User: What chemical problem does this site on a DUF192 domain-containing protein from Eubacteriales pose for a nanobody?

Expert: It is mostly loops, mixing aromatic and other nonpolar side chains with polar groups. A binder must cover the greasy parts without burying polar atoms unpaired. Every structure and binding effect here is computed, not measured.

User: These are the sequences, numbered sequentially rather than by an antibody scheme.

Target: MKIYNVTRDRCLADTAIMSDNFFSRLRGLMGRSSLPSGCCMVIKPCRSIHTMFMRFSLDVLFVDRRNKVVAMVCDLSPFRFSRYIKQACLAIEFPAGSLKSTGTVPGDLIEIMMHK

Starting nanobody: QVQLVESGGGSVQAGGSLRLSCAASGYSLSRFDLGWFRQAPGKEREGVAALNGRTGTAYYADSVKGRFTVSLDNAKNTVYLQMNSLKPEDTALYYCAAMRSPDDDYDEDDHGPYWGQGTQVTVSA

In silico complex, binder last:
């Protein structure tokens, strides 16, 4: 599963993991110094996130039901909370620094490409 | 919809101990990610300890490892922070926080974070 910024014609992640249980989403990242390069985690539904169990920083996108980026949080340190993003329906967590080179900004359109 | 009330703060000499409590009303804390945070004057709020309410797995900031213990009493719906071997640098306003996991939450509008009012801990040299 891949994540694209359609507006900027950029691949944001080559491998996306859908979070469908609490343990695999958060606990799979614990004890790691970082997420693997090219990886992200999609959390749905999600309007806010925390990093209380993390040992590394994250870049976070909040995306609405029309696949539009409605908020970004770059370099979210461990033991932090994001704001509550009322219009978000999902969040995408990337290794910190992943979004910098892509030029991604709020308002951009995202495509989640399913492997089938 | 979750209310958190901290207690157990106070003044203590260096090397002493205190036990902080955070009682919750509303939802059971066993469905939450739980944290203790502190803020010293002139500093940013920092994380101290975290507890997965579902699994009981605990995490600590390096500055408190081996001295602090976080725990949850499900029957009392209360999270504790046992603070031993206290140092003057532990002086701060201590807060508890709770947030539901997004992927565990069919109740997506009730996720947190929820914060207590804080309880003061003062450690004299």
């Amino acid at each position: 599963m891949k994540i694209y910024n359609v507006t900027r014609d950029r691949c944001l992640a080559d491998t996306a993991i859908m979070s469908d249980n609490f343990f695999s989403r958060l606990r799979g990242l614990m004890g790691r110094s970082s997420l693997p390069s090219g990886c992200c985690m999609v959390i749905k539904p999600c309007r806010s996130i925390h990093t209380m169990f993390m040992r590394f920083s994250l870049d976070v996108l909040f995306v609405d039901r029309r696949n539009k980026v409605v908020a970004m949080v770059c370099d979210l340190s461990p033991f932090r909370f994001s704001r509550y993003i009322k219009q978000a329906c999902l969040a995408i967590e990337f290794p910190a620094g992943s979004l910098k080179s892509t030029g991604t900004v709020p308002g951009d359109l995202i495509e989640i490409m399913m492997h089938k | 919809q979750v209310q958190l009330v901290e207690s157990g703060g106070g003044s203590v000499q260096a090397g002493g101990s205190l036990r902080l409590s955070c009682a919750a009303s509303g939802y059971s804390l066993s469905r939450f990610d739980l944290g203790w945070f502190r803020q010293a004057p002139g500093k940013e709020r920092e994380g101290v300890a975290a507890l997965n309410g579902r699994t009981g797995t605990a995490y600590y900031a390096d500055s408190v490892k081996g001295r602090f213990t976080v725990s949850l009493d499900n029957a009392k719906n209360t999270v504790y922070l046992q603070m031993n071997s206290l140092k003057p640098e532990d002086t701060a306003l201590y807060y508890c926080a709770a947030m539901r996991s997004p992927d565990d939450d069919y109740d997506e509008d009730d996720h947190g974070p929820y914060w207590g009012q804080g309880t003061q801990v003062t450690v004299s040299a």

The binder's Pro113, in CDR3, rests against the target's Phe81. With leucine in its place, is binding tighter or looser?

Expert: Looser, the prediction says. The mutant has no reliable pose, so the cause is unclear, and the starting nanobody remains the working design.

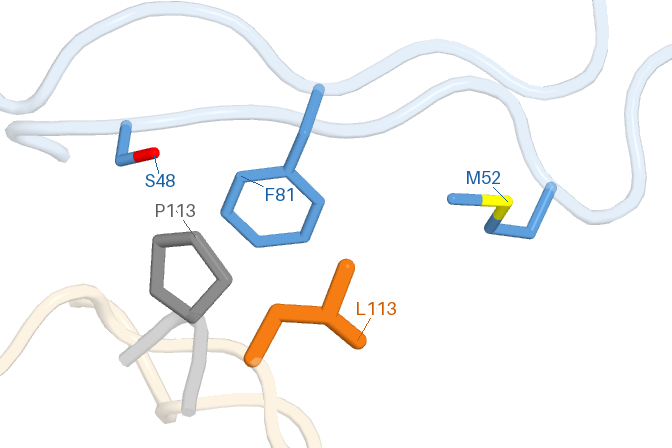
Leucine in place of Pro113 near the target's Phe81, with the old side chain gray, the new orange and target residues blue. Each close-up shows one of several predicted models, with close polar atoms joined by dashes; only those that persist from model to model count as bonds in the text.

User: In CDR1, Asp33 hydrogen-bonds to the target's His50 and touches Phe53, while Gly35 grazes Met52. Are tyrosine in place of Asp33 and arginine in place of Gly35 an improvement or a regression?

Expert: A large predicted regression, with no dependable pose. Losing the carboxylate or crowding the site could each be responsible.

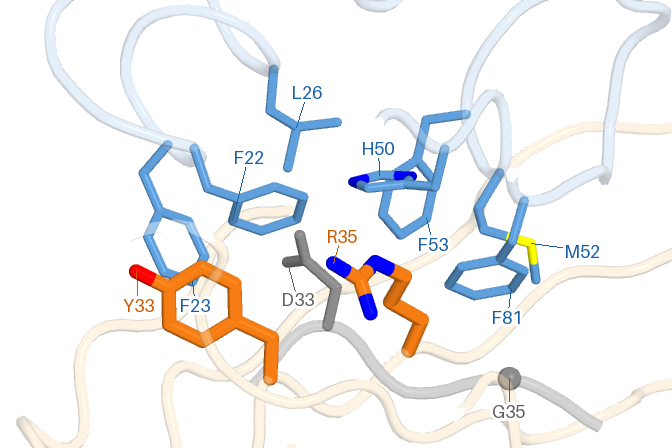
Tyrosine in place of Asp33 and arginine in place of Gly35, with the target's His50, Met52 and Phe53.

User: His111 in CDR3 lies against the target's Tyr84. Does aspartate in its place bind more tightly?

Expert: No, less tightly by prediction. The pose is uncertain, but a small carboxylate may be a poor substitute for a ring beside tyrosine.

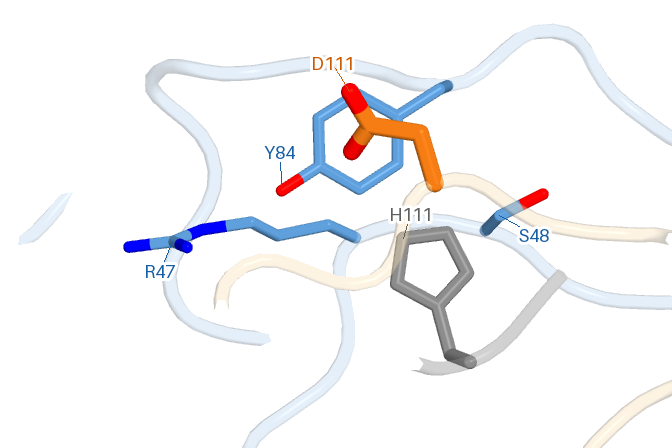
Aspartate in place of His111, overlaid on the earlier pose by the target's Tyr84.

User: How would binding shift with arginine in place of Pro113, the neighbor of the target's Phe81?

Expert: It would probably strengthen, and this mutant becomes the working design. Arginine keeps the Phe81 contact and hydrogen-bonds to the target's Ser82 backbone. Its long stem and polar tip seem to supply what proline and leucine cannot combine.

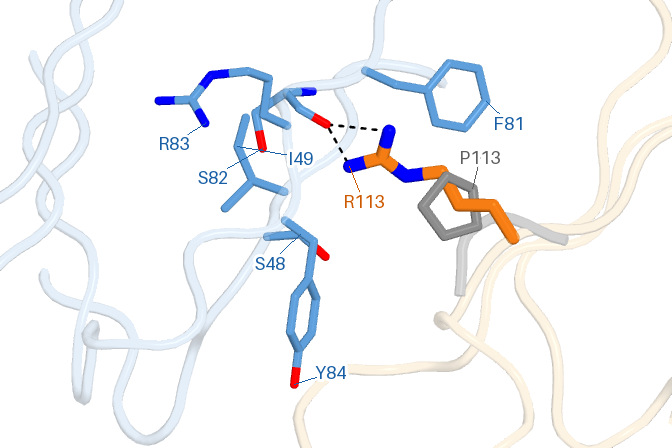
Arginine in place of Pro113, with the target's Phe81 and Ser82.

User: In CDR2, Arg54 touches the target's Phe22, and Tyr59 its Phe53. Do asparagine in place of Arg54 and phenylalanine in place of Tyr59 enhance binding?

Expert: No, predicted binding is about the same, so neither is kept. Phe59 meets the target's Phe53, Met54, Arg55 and Phe79, but Asn54 has no stable partner. Other contacts come and go, and the changes may cancel.

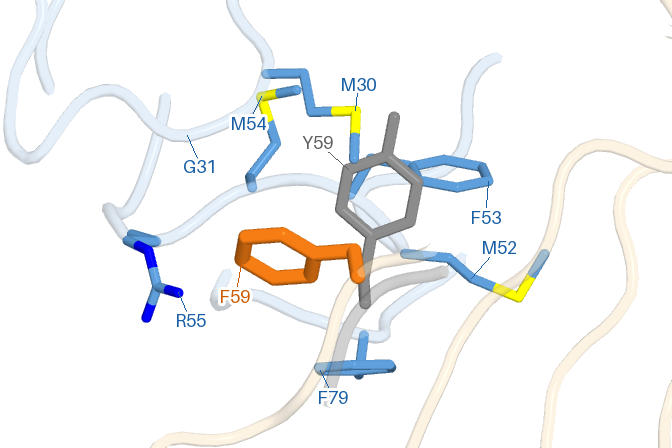
Phenylalanine in place of Tyr59, with the target's Phe53, Met54, Arg55 and Phe79.

User: Tyr59 leans on the target's Phe53, and Ser101 in CDR3 brushes Phe22. Could glycine in place of Tyr59 and arginine in place of Ser101 give a tighter hold?

Expert: No, the modelled hold is far looser, and no clear pose emerges. Glycine removes an aromatic contact, though the arginine may also hurt.

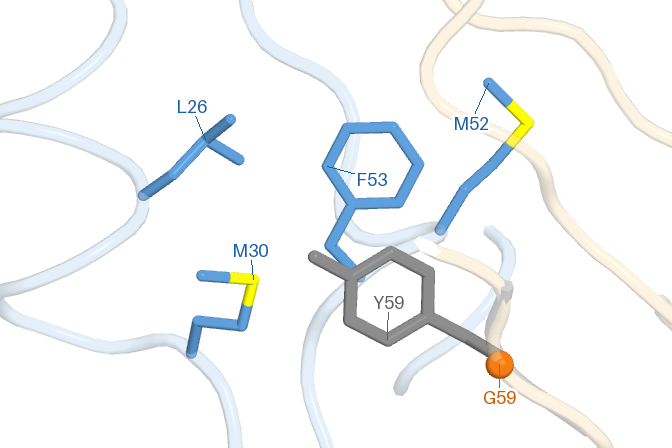
Glycine in place of Tyr59, overlaid on the earlier pose near the target's Met30 and Phe53.

User: Met99 in CDR3 contacts the target's Ser48, Ile49, His50 and Phe81, while Arg113 engages Phe81 and Ser82. Is binding tighter or looser with glutamine in place of Met99 and threonine in place of Arg113?

Expert: Much looser, as computed, without a trustworthy pose. Glutamine brings an amide to a partly greasy spot and threonine lacks arginine's reach, so either could matter.

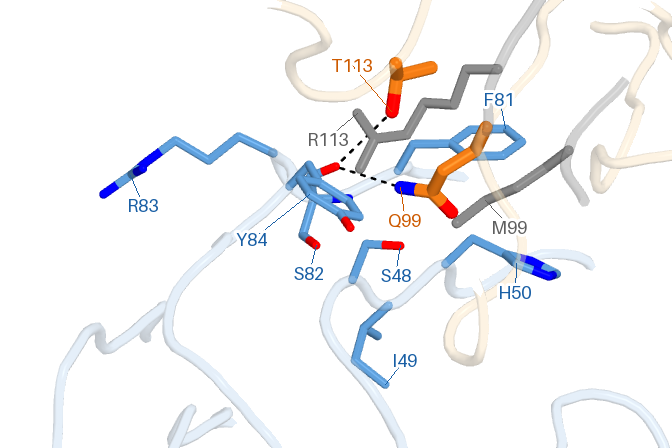
Glutamine in place of Met99 and threonine in place of Arg113, with the target's Ile49, His50 and Phe81.

User: From those same contacts, are asparagine in place of Met99 and isoleucine in place of Arg113 an improvement or a regression?

Expert: A large predicted regression. The nanobody docks differently, with both residues against the target's Phe79 and Asn99 hydrogen-bonded to its backbone. These contacts apparently fail to replace the old ones.

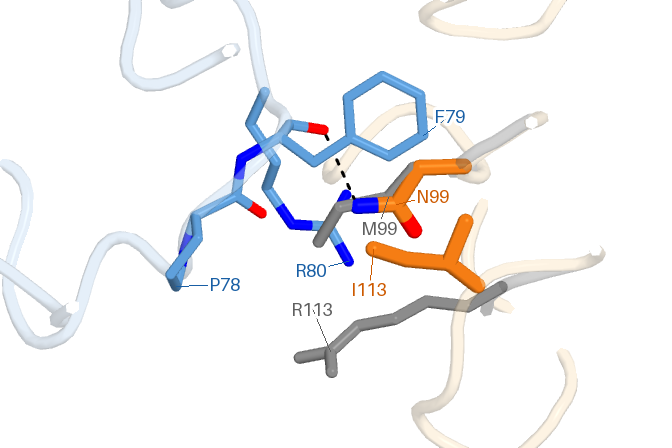
Asparagine in place of Met99 and isoleucine in place of Arg113 near the target's Phe79, with the old binder overlaid on the new pose.

User: Pro102 in CDR3 sits against the target's Cys46. Does asparagine in its place bind more tightly?

Expert: No, less tightly in the model. The pose shifts and Asn102 only skims the target's Pro45, so this loop seems to lose a contact for little return.

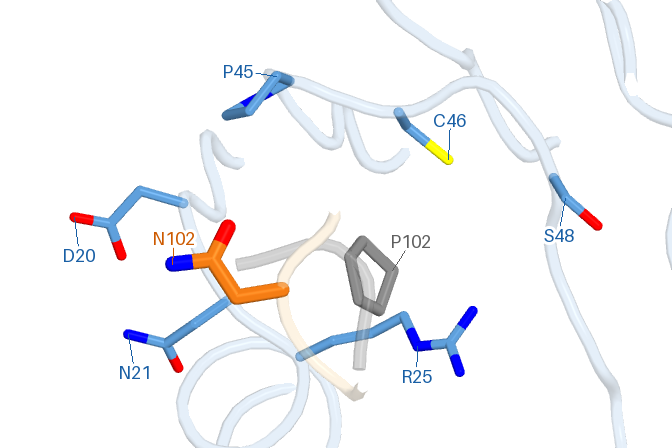
Asparagine in place of Pro102, with the target's Pro45 and Cys46.

User: Asp103 now only brushes the target's Phe22. How would binding shift with tryptophan in its place?

Expert: It would likely weaken sharply. No pose is convincing; perhaps the loop, as it stands, cannot accommodate the large ring.

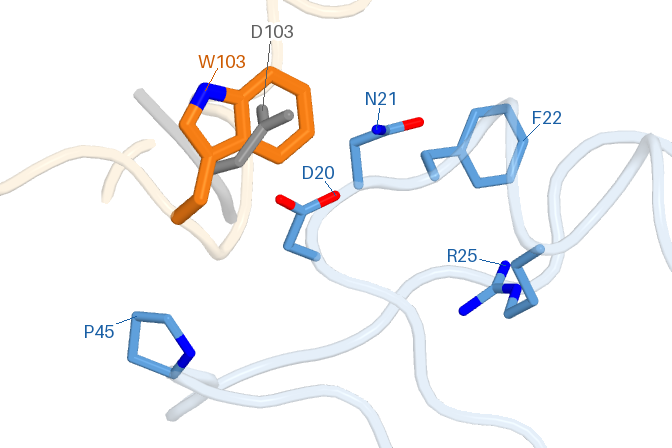
Tryptophan in place of Asp103, near the target's Phe22 and Arg25.

User: Met99 covers the target's Ser48, Ile49, His50 and Phe81, while Asp104 has no lasting contact. Do alanine in place of Met99 and glycine in place of Asp104 enhance binding?

Expert: Yes, predicted binding improves, and both enter the working design. Ala99 only grazes the target's His50, Met52 and Phe81, and Gly104 its Pro45. Such faint contacts don't explain the gain, though extra room or flexibility might let CDR3 settle better.

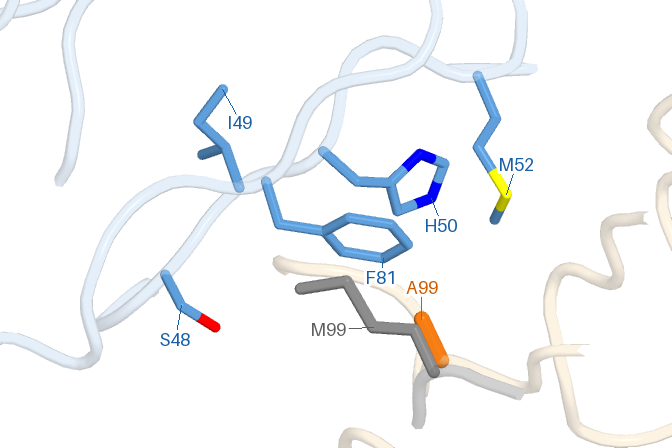
Alanine in place of Met99, with the target's His50, Met52 and Phe81.

User: In CDR2, Ala50 nestles against the target's Met52, Phe53 and Phe79, and Leu51 skims Phe53. Could isoleucine in place of Ala50 and valine in place of Leu51 tighten the hold?

Expert: No, the expected hold is far looser, with no settled pose. Isoleucine may overfill a snug space, though valine's effect isn't separated.

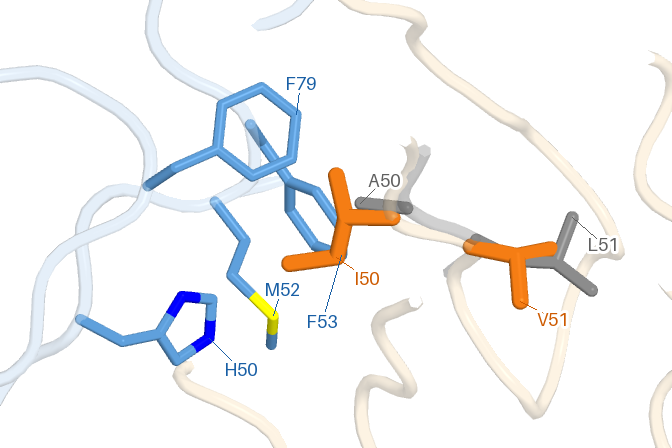
Isoleucine in place of Ala50 and valine in place of Leu51, overlaid on the earlier pose by the target's Met52, Phe53 and Phe79.

User: Pro102 now touches the target's Phe23, and Asp103 grazes Pro45. With asparagine in place of Pro102 and tryptophan in place of Asp103 together, is binding tighter or looser?

Expert: Tighter, by prediction, and both join the working design. Asn102 meets the target's Ile49 and His50, hydrogen-bonding to the His50 backbone. Trp103 lies on Ile43 and hydrogen-bonds to the Lys44 backbone. The binder's Gly104 also gains a backbone hydrogen bond with Pro45, which Asp105 now touches. Each substitution fares worse alone in the earlier loop, so they may need each other, Ala99 and Gly104, or both.

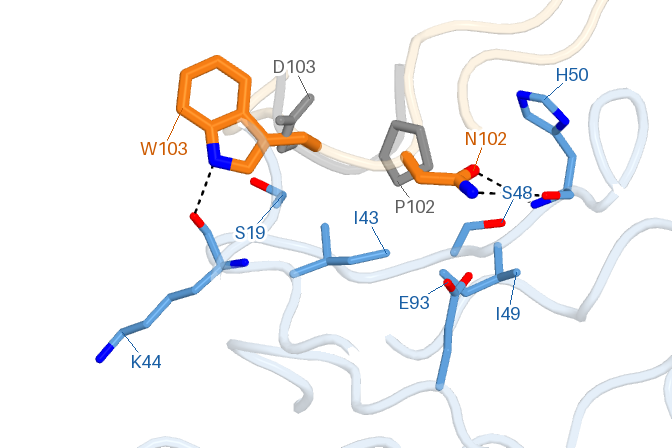
Asparagine in place of Pro102 and tryptophan in place of Asp103, with the target's Ile43, Lys44, Ile49 and His50.

User: Arg113 now hydrogen-bonds to the target's Ser48 while touching Phe81. Is isoleucine in its place an improvement or a regression?

Expert: A predicted regression. Isoleucine keeps Phe81 but cannot bond to Ser48, and the Trp103 hydrogen bond and Asp105 contact disappear too. Arginine's tip may help steady the whole loop.

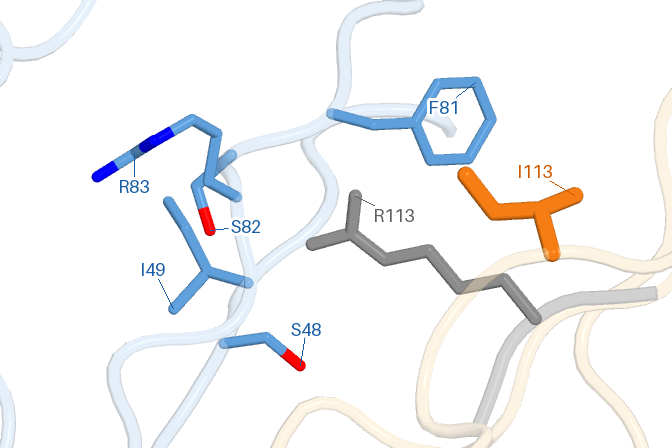
Isoleucine in place of Arg113, with the target's Ser48 and Phe81.

User: Asp33 hydrogen-bonds to the target's His50, and Arg113 to its Ser48. Does a mutant with leucine in place of Asp33 and histidine in place of Arg113 bind more tightly?

Expert: No, far less tightly, as modelled, and its pose is unresolved. Leucine cannot make aspartate's hydrogen bond and histidine is shorter than arginine, so both are suspects.

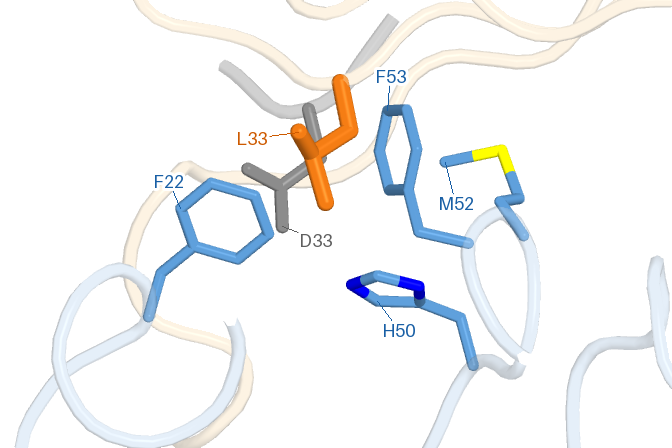
Leucine in place of Asp33, with the target's His50 and Phe53.

User: Leu34 in CDR1 brushes the target's Met52, and Tyr59 rests on Phe53. How would binding shift with proline in place of Leu34 and aspartate in place of Tyr59?

Expert: It would likely weaken greatly, leaving no credible pose. Proline could distort the nanobody's fold, and aspartate puts charge beside a greasy ring.

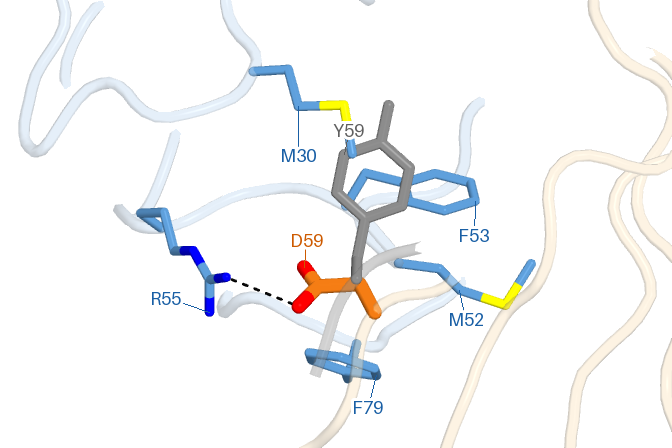
Aspartate in place of Tyr59, with the target's Met52, Phe53 and Arg55.

User: Which design is best overall?

Expert: The one carrying Ala99, Asn102, Trp103, Gly104 and Arg113. Its predicted binding is far better than the starting nanobody's, with moderate confidence in the interface.

Final nanobody: QVQLVESGGGSVQAGGSLRLSCAASGYSLSRFDLGWFRQAPGKEREGVAALNGRTGTAYYADSVKGRFTVSLDNAKNTVYLQMNSLKPEDTALYYCAAARSNWGDYDEDDHGRYWGQGTQVTVSA

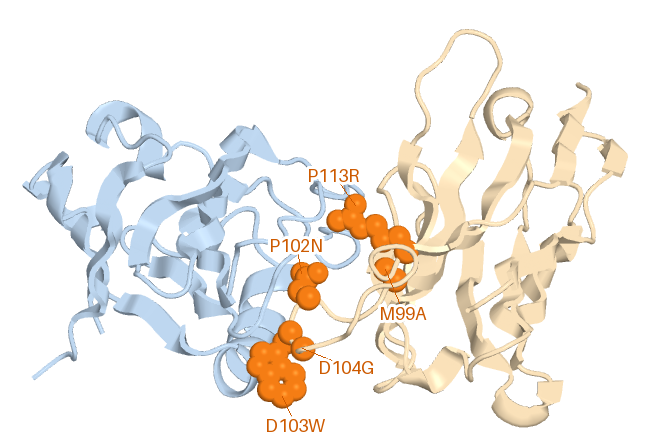
The final complex, with the target pale blue, the binder pale orange and the changed side chains as orange spheres.

User: What does this target want from a binder?

Expert: The predictions favor nonpolar cover for the target's Met52, Phe53, Phe79 and Phe81, supplied by the binder's Phe37, small Ala50, Trp115 and an aromatic ring at 59. They favor polar partners alongside, with Asp33 for the target's His50 and Arg113 reaching past Phe81 to Ser48, plus a ring at 111 against Tyr84. In CDR3, they favor Asn102 and Trp103 bonding to the target's backbone, as a set with small residues at 99 and 104.

They disfavor purely greasy replacements at 113, aspartate at 111, and Asn102 or Trp103 alone in the earlier loop. Less certainly, since these substitutions come in pairs, they argue against losing Asp33 or the ring at 59, bulk at 35 or 50, amides at 99 and proline at 34.